# Substitutions in a minibinder against ribonuclease VapC

The site on ribonuclease VapC from Pseudomonadota poses a problem of mixed chemistry. Its largely helical surface sets leucine, phenylalanine, methionine and small alanines beside arginines, glutamines and aspartates, so a binder has to cover nonpolar patches without stranding polar groups. The structures and binding effects described here are plausible, but all were computed and none measured.

Target sequence: MSAVATVPNLPTGRRYLLDTNIVSHVIRAKDASLLARVAQTPMGRIAISSVSLAELEYGWQRAGRPPGLRLRIDAFVQRVDVLVWNDDVARCHGEVRAAWEARGVSLADLDMMIAAHAVAMDCILVSRDQAFGHVPDRLVLEVW

Starting binder, 63 residues: MKITEEQIRKAWEYFNYAFPGVVSEEAFMRSWREAAKSPEAVAVLLRKYEGLERIYKRAKAAQ

A model of the two together, with the target as the first chain:
Amino acid sequence: MSAVATVPNLPTGRRYLLDTNIVSHVIRAKDASLLARVAQTPMGRIAISSVSLAELEYGWQRAGRPPGLRLRIDAFVQRVDVLVWNDDVARCHGEVRAAWEARGVSLADLDMMIAAHAVAMDCILVSRDQAFGHVPDRLVLEVW
Amino acid sequence: MKITEEQIRKAWEYFNYAFPGVVSEEAFMRSWREAAKSPEAVAVLLRKYEGLERIYKRAKAAQ
Repeated sequence: MSAVATVPNLPTGRRYLLDTNIVSHVIRAKDASLLARVAQTPMGRIAISSVSLAELEYGWQRAGRPPGLRLRIDAFVQRVDVLVWNDDVARCHGEVRAAWEARGVSLADLDMMIAAHAVAMDCILVSRDQAFGHVPDRLVLEVW
Repeated sequence: MKITEEQIRKAWEYFNYAFPGVVSEEAFMRSWREAAKSPEAVAVLLRKYEGLERIYKRAKAAQ
């Protein structure tokens, strides 16, 4: 699988990391306001975690590999940066997850990984899931 | 290395094929033109353009 090229981070702001549910809504064209917001955001400012890509790929396989969804996933991946969940992110995840869980945070495993990815890469996490609002620190959250 | 207006318009056409009506040509081209002002971003944009073209051609061939 070839790596998708990333646009360098612009000096005037943090990148947005979209959670999997936000990406799914964009790909499925289910939310005009969200689509407009994504379309108006400059190139290089929007990213997804490779964890979110993994979930999209699983969803495509589980749905029986529909060609329309294949096209949309592939085209969307060209519009955004896909950030690799690497060993530096893994170290950050261990640290922040342990700290957050000790303070009562409850997130699904993959959501925890995505939140840690946002912290590790100094991104603003974009999500509508209120569970992320319970994270007490280090996570910068925006609702789109 | 440069990305042309025609390449950016083609990138929009390919993206719009996958996501009809999601983004206007104007908004798409403005976003890419702004990114293209950074010389280090141009190579990335060209690779994304090439990716969109490949994706489009594959989808058309399967119809």

In the starting model, the binder's first helix and following loop lay against target residues including Leu35, Leu71 and Phe76. Its second helix met target Met43, and its third reached target Asp74 and Gln78. Each candidate made two binder substitutions in the current lead, initially this starting design.

## Glu40Met and Ile55Leu

Binder Glu40 rested on target Pro8, and Ile55 on target Asp74. The change was predicted to hurt binding and was dropped. Met40 only grazed target Pro8 and Asn9, Leu55 kept the aspartate contact, and binder Phe15 left target Ala75. The added hydrophobicity at 40 apparently found little to cover.

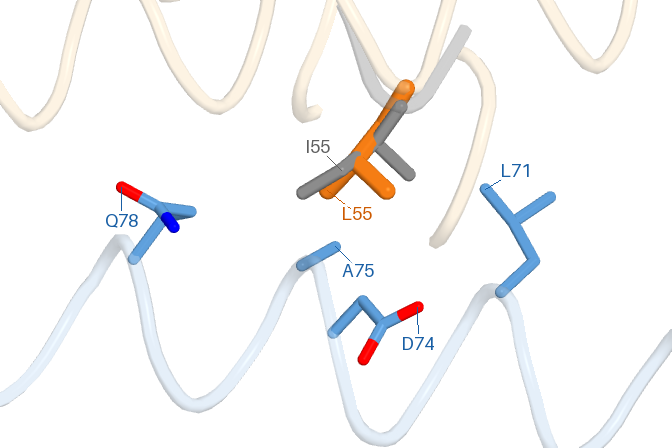
Ile55Leu near target Leu71, Asp74, Ala75 and Gln78, with the old side chain gray, the new one orange and target residues blue. Dashes in these pictures mark polar contacts in a single prediction; some don't hold up in repeat predictions, and the text doesn't count them.

## Ala27Gly and Ala36Ile

Binder Ala27 brushed target Ala39, while binder Ala36, in a loop, had no stable contact. Predicted affinity improved, making this the current lead. Gly27 skimmed target Ala39 and Gln40, and Ile36 still held nothing. Elsewhere, binder Phe15 gained target Leu35, Val22 gained target Ala32, and Ser31 moved its hydrogen bond from the target backbone at Met43 to Ala39. Any benefit was probably indirect.

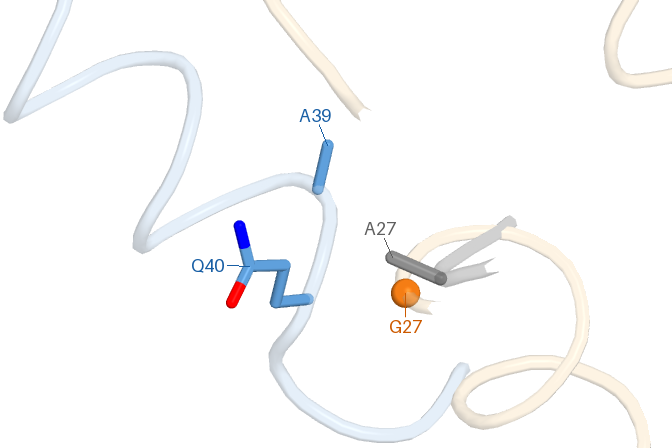
Ala27Gly beside target Ala39 and Gln40.

## Gly27Ala and Phe28Tyr

In the second helix, binder Gly27 lay loosely by target Ala39 and Gln40, and Phe28 by target Ala39 and Arg79. The variant showed improved binding in the model and became the current lead, retaining Ile36. The restored Ala27 settled against Gln40, and Tyr28 against Ala39 and Arg79. Alanine favors helices, and a hydroxyl-bearing ring may suit an arginine neighbor, but their contributions were not separated.

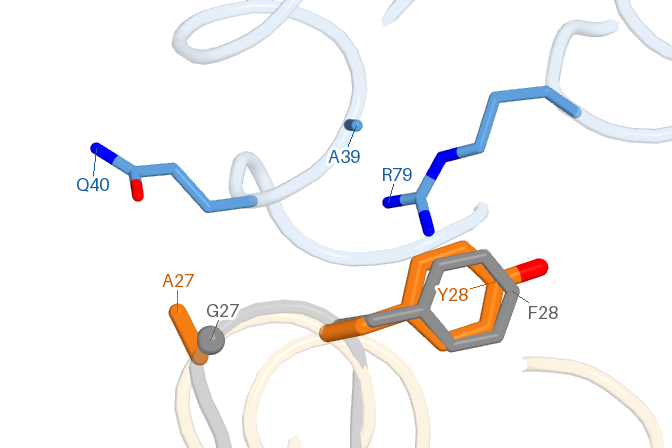
Phe28Tyr and Gly27Ala with target Ala39, Gln40 and Arg79.

## Ala27Met and Tyr28Asn

Binder Ala27 sat on target Gln40, and Tyr28 on target Ala39 and Arg79. The predicted outcome was a large loss of affinity. Asn28 hydrogen-bonded to Arg79, but Met27 made only glancing contact, and binder Phe15, Val22 and Ser31 each lost a packing partner. New hydrogen bonds seemingly could not repay the lost packing.

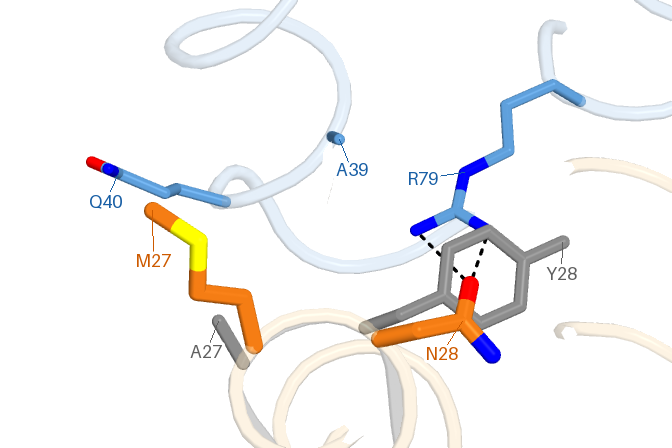
Tyr28Asn and Ala27Met with target Ala39, Gln40 and Arg79.

## Tyr28Phe and Ile55Leu

Binder Tyr28 covered target Ala39 and Arg79, while Ile55 met target Asp74 and Gln78. This pair was a large predicted regression from the current lead. Phe28 hardly reached its partners, Leu55 kept only Asp74, and binder Phe19 lost target Phe76. The missing hydroxyl may have mattered, although leucine at 55 had also appeared in an earlier setback.

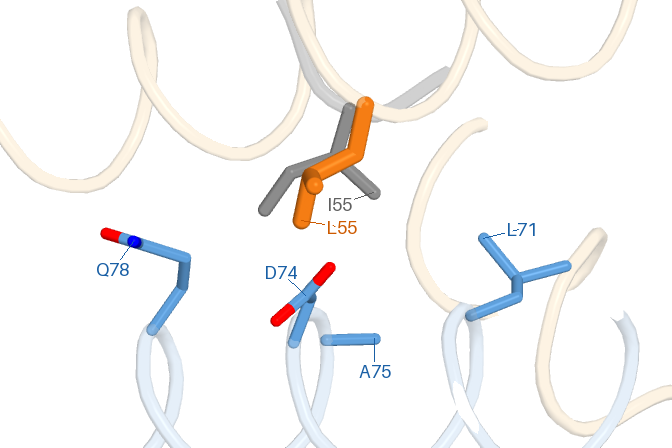
Ile55Leu near target Asp74, Ala75 and Gln78.

## Ser31Gln and Glu40Trp

Binder Ser31 nestled against target Gln40 and Pro42, hydrogen-bonded to target Arg79, and shared a backbone hydrogen bond with target Met43. Glu40 touched target Pro8. With both replaced, the target was predicted to be engaged far worse. No reliable binding arrangement emerged. Glutamine may have been too long for the serine's close quarters, though the bulky tryptophan could also have been responsible.

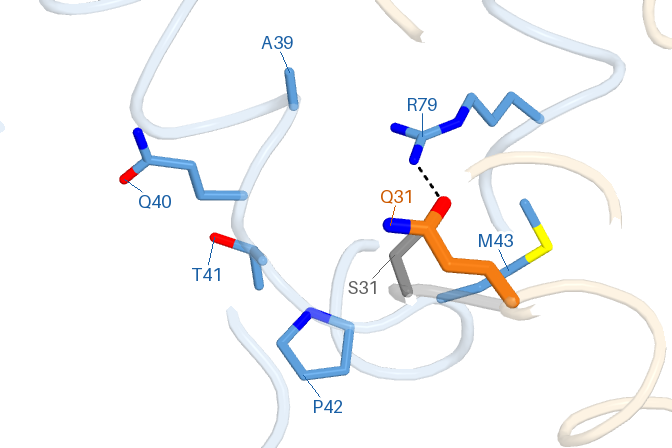
Ser31Gln among target Gln40, Pro42, Met43 and Arg79.

## Phe15Leu and Tyr17Trp

In the first helix, binder Phe15 lay against target Ala39 and Arg79, and Tyr17 against target Leu71. The change was expected to hurt binding. The binder shifted, with Leu15 on target Ala75 and Arg79 and Trp17 still on Leu71. Binder Phe19 and Val22 found other partners but both left target Leu35, suggesting that the reshaped helix displaced the loop from a useful nonpolar patch.

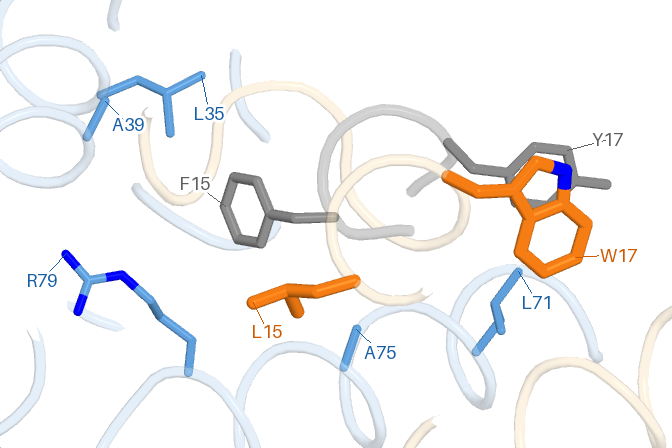
Phe15Leu and Tyr17Trp with target Leu35, Ala39, Leu71, Ala75 and Arg79.

## Phe19Met and Ile55Val

The loop residue Phe19 of the binder contacted target Leu35, Arg72 and Phe76, and Ile55 contacted target Asp74 and Gln78. Predicted affinity declined sharply. Met19 exchanged Leu35 for target Ile27, Val55 kept only Asp74, and binder Phe15, Val22 and Ser31 each lost a contact. A flexible thioether may have filled this hydrophobic spot less well than a flat ring.

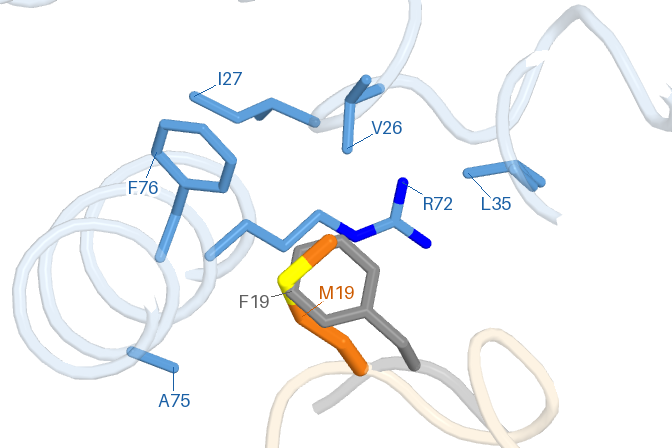
Phe19Met among target Ile27, Leu35, Arg72 and Phe76.

## Ala35Gly and Val44Ile

Binder Ala35 touched target Met43, and Val44, in the third helix, touched target Thr6. The variant showed much reduced binding in the model. Gly35 only skimmed target Pro42 and Met43, and Ile44 held no lasting contact. Despite gains elsewhere, binder Phe19 lost target Phe76 and Ile55 lost target Gln78, so the cost may have been spread across the interface.

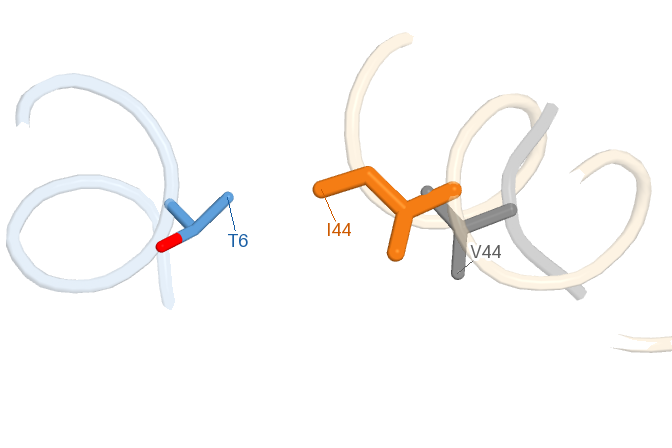
Val44Ile near target Thr6, with the old binder laid onto the new pose.

## Ala18Phe and Leu45Trp

Binder Ala18 sat against target Leu71, and Leu45 against target Met43. The predicted outcome was a severe loss of affinity, and the binder could not be placed with confidence. Both substitutions added large rings where smaller side chains already reached the target, so crowding at either position was a plausible cause.

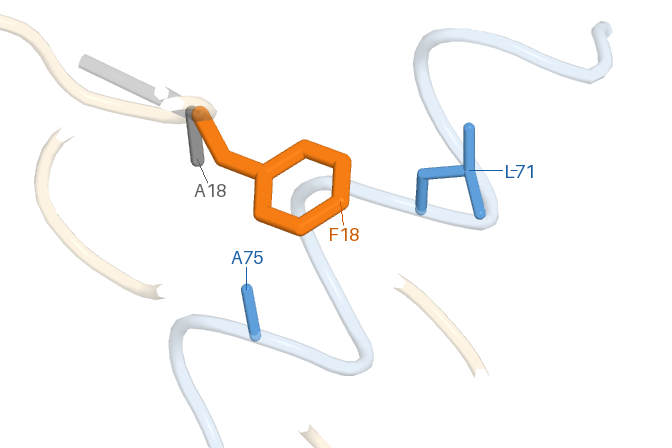
Ala18Phe beside target Leu71 and Ala75.

## Ser31Tyr and Lys48Leu

Binder Ser31 hydrogen-bonded to target Met43 and Arg79. Lys48 leaned on Met43, hydrogen-bonded to the backbone of target Val80 and formed a salt bridge with target Asp81. The pair was a steep predicted regression and yielded no dependable pose. Tyrosine probably overfilled the serine's space, and leucine could make neither of the lysine's polar interactions.

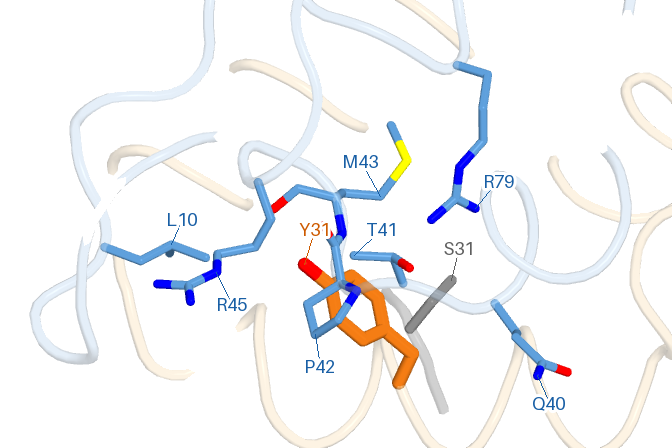
Ser31Tyr near target Gln40, Pro42, Met43 and Arg79, with the variant laid onto the earlier design's pose.

## Ala35Gly and Ile55Val

Binder Ala35 rested on target Met43, and Ile55 on target Asp74 and Gln78. With these substitutions, the target was predicted to be engaged better, and both passed into the current lead. Gly35 grazed Met43, while Val55 met target Asp74 and Ala75. Binder Val23 gained target Gln40, and Ser31 and Lys48 added hydrogen bonds to the target backbone at Ala39 and Val77, respectively, although the Asp81 salt bridge disappeared.

Trimming both side chains may have let the helices seat differently. Each substitution had fared badly in this same background with another partner, so neither could be credited alone.

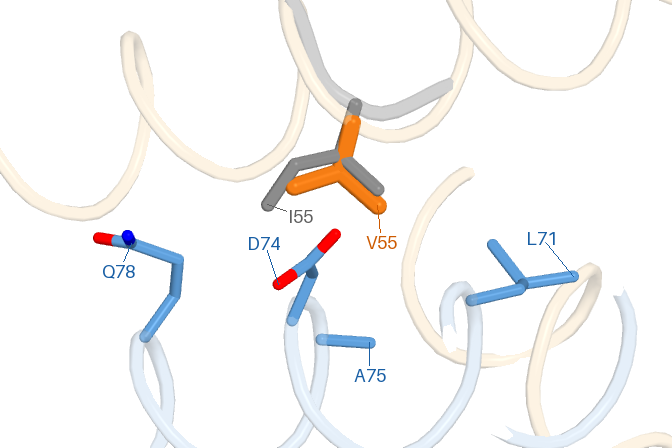
Ile55Val near target Asp74, Ala75 and Gln78.

## Glu40Arg and Arg47Ala

In the third helix, binder Glu40 by then had no persistent contact, and Arg47 only brushed target Gln78. The change was predicted to hurt binding badly. Neither new residue held the target, and the contacts did not explain the result.

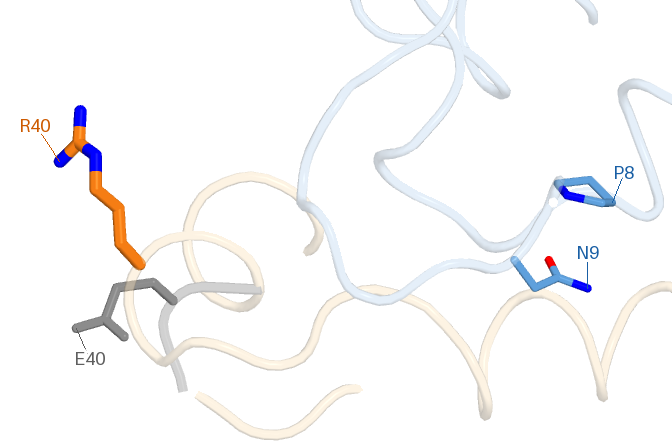
Glu40Arg near target Pro8 and Asn9.

## Val23Gly and Ser31Gln

Binder Val23 covered target Ala39 and Gln40, while Ser31 hydrogen-bonded to target Ala39, Met43 and Arg79. Predicted affinity fell steeply, leaving no trustworthy pose. Glycine removed a packing side chain and may have loosened the loop. Enlarging Ser31 had again accompanied this kind of result, which pointed to limited room there.

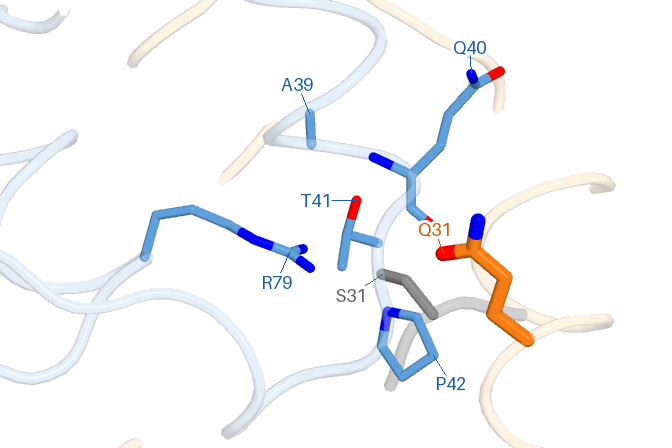
Ser31Gln near target Ala39, Gln40 and Arg79, with the variant laid onto the earlier design's pose.

## Phe15Trp and Tyr17Leu

Binder Phe15 met target Ala39 and Arg79, and Tyr17 met target Leu71. The variant showed greatly reduced binding in the model. Trp15 extended to target Leu35 and Ala75 as well, and Leu17 kept Leu71, but the binder shifted. Its Phe19, Lys48 and Leu52 lost target Phe76, Met43 and Ala75, respectively. Broader local contact apparently came at the expense of overall fit.

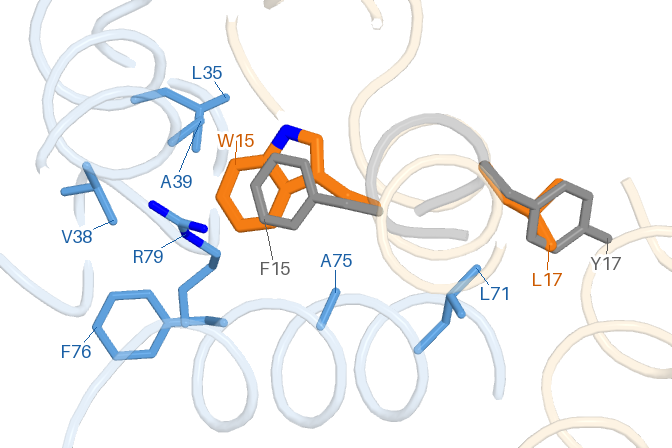
Phe15Trp and Tyr17Leu with target Leu35, Ala39, Leu71, Ala75 and Arg79.

## Phe19Tyr and Tyr28Arg

Binder Phe19 lay among target Leu35, Arg72 and Phe76, while Tyr28 now only skimmed target Ala39 and Arg79. The predicted outcome was a large loss of affinity. Tyr19 gained target Ile27 and a hydrogen bond to the Arg72 backbone but lost Phe76, and Arg28 made no stable contact. The hydroxyl may have pulled the ring aside, and target Arg79 may have repelled the new arginine.

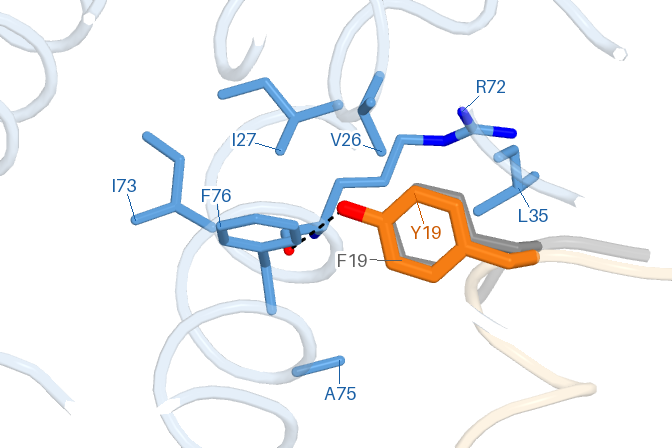
Phe19Tyr among target Ile27, Leu35, Arg72 and Phe76.

## Phe19Asn and Ala27Gly

Binder Phe19 touched target Leu35, Arg72 and Phe76, and Ala27 touched target Gln40. The pair was a predicted regression. Asn19 kept Leu35 and hydrogen-bonded to Arg72 but lost Phe76, while Gly27 made only faint contact. Glycine at 27 had appeared in an earlier gain, making the missing ring the likelier cause, though the background differed.

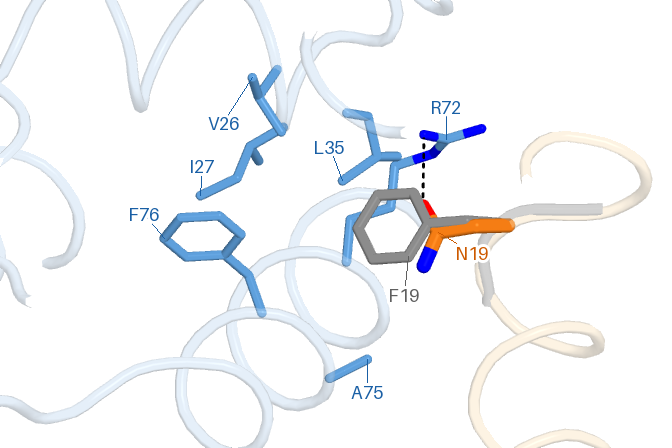
Phe19Asn among target Leu35, Arg72 and Phe76.

## Phe19Asp and Glu34Lys

Binder Phe19 occupied its patch at target Leu35, Arg72 and Phe76, and Glu34 rested on target Pro42. With both replaced, predicted engagement was far worse, and no credible pose was found. Burying a carboxylate among nonpolar groups would probably be costly even beside an arginine, although the charge reversal at 34 may have contributed.

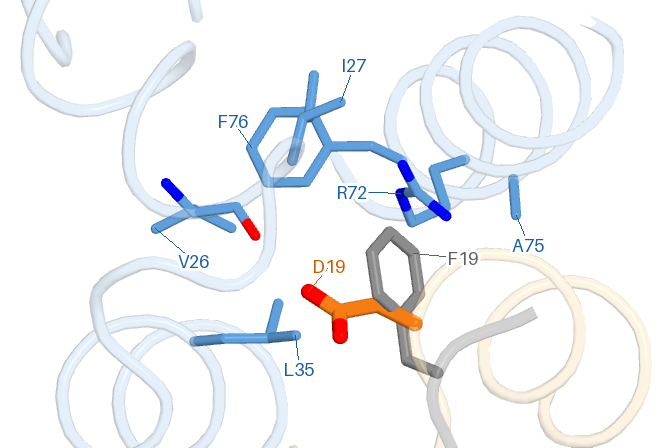
Phe19Asp near target Leu35, Arg72 and Phe76, with the variant laid onto the earlier design's pose.

## The resulting design

The best design carried Phe28Tyr, Ala35Gly, Ala36Ile and Ile55Val. It had a confidently modelled interface and was predicted to bind far better than the start.

Final binder: MKITEEQIRKAWEYFNYAFPGVVSEEAYMRSWREGIKSPEAVAVLLRKYEGLERVYKRAKAAQ

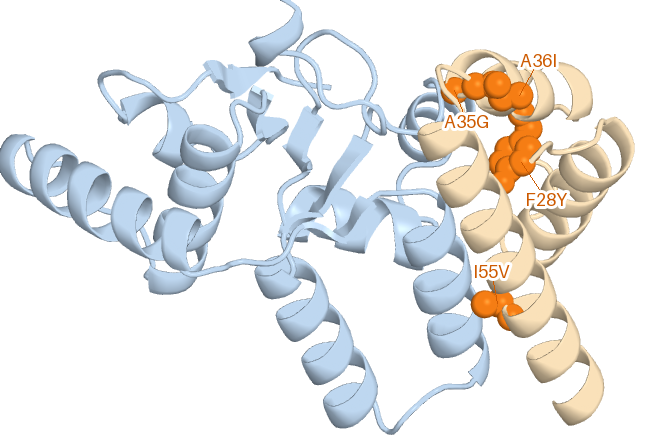
The whole final complex, with the target pale blue, the binder pale orange and side chains that differ from the start as orange spheres.

## What this target wants from a binder

The predictions favored keeping the original anchors and making modest adjustments around them, although paired substitutions left every single-position preference an inference. Binder position 19 did best with phenylalanine against target Leu35, Arg72 and Phe76, and position 23 with valine over target Ala39 and Gln40. Phe15 on target Ala39 and Arg79, with Tyr17 and Ala18 on target Leu71, held the first helix. Binder Trp32 and Leu45 covered target Met43.

The favored polar contacts came from a small serine at binder position 31 and a lysine at 48, both hydrogen-bonding to the target backbone. The models also preferred alanine at binder position 27, tyrosine at 28, and Gly35 together with Val55. Ile36 was carried along with no clear interface role.

The predictions argued against enlarging binder positions 18, 31 and 45, resizing the rings at 15 and 17, putting polar or flexible side chains at 19, or altering Glu40 and Arg47 together merely because they touched little. An extra hydrogen bond or a larger side chain did not pay when established packing was lost with it.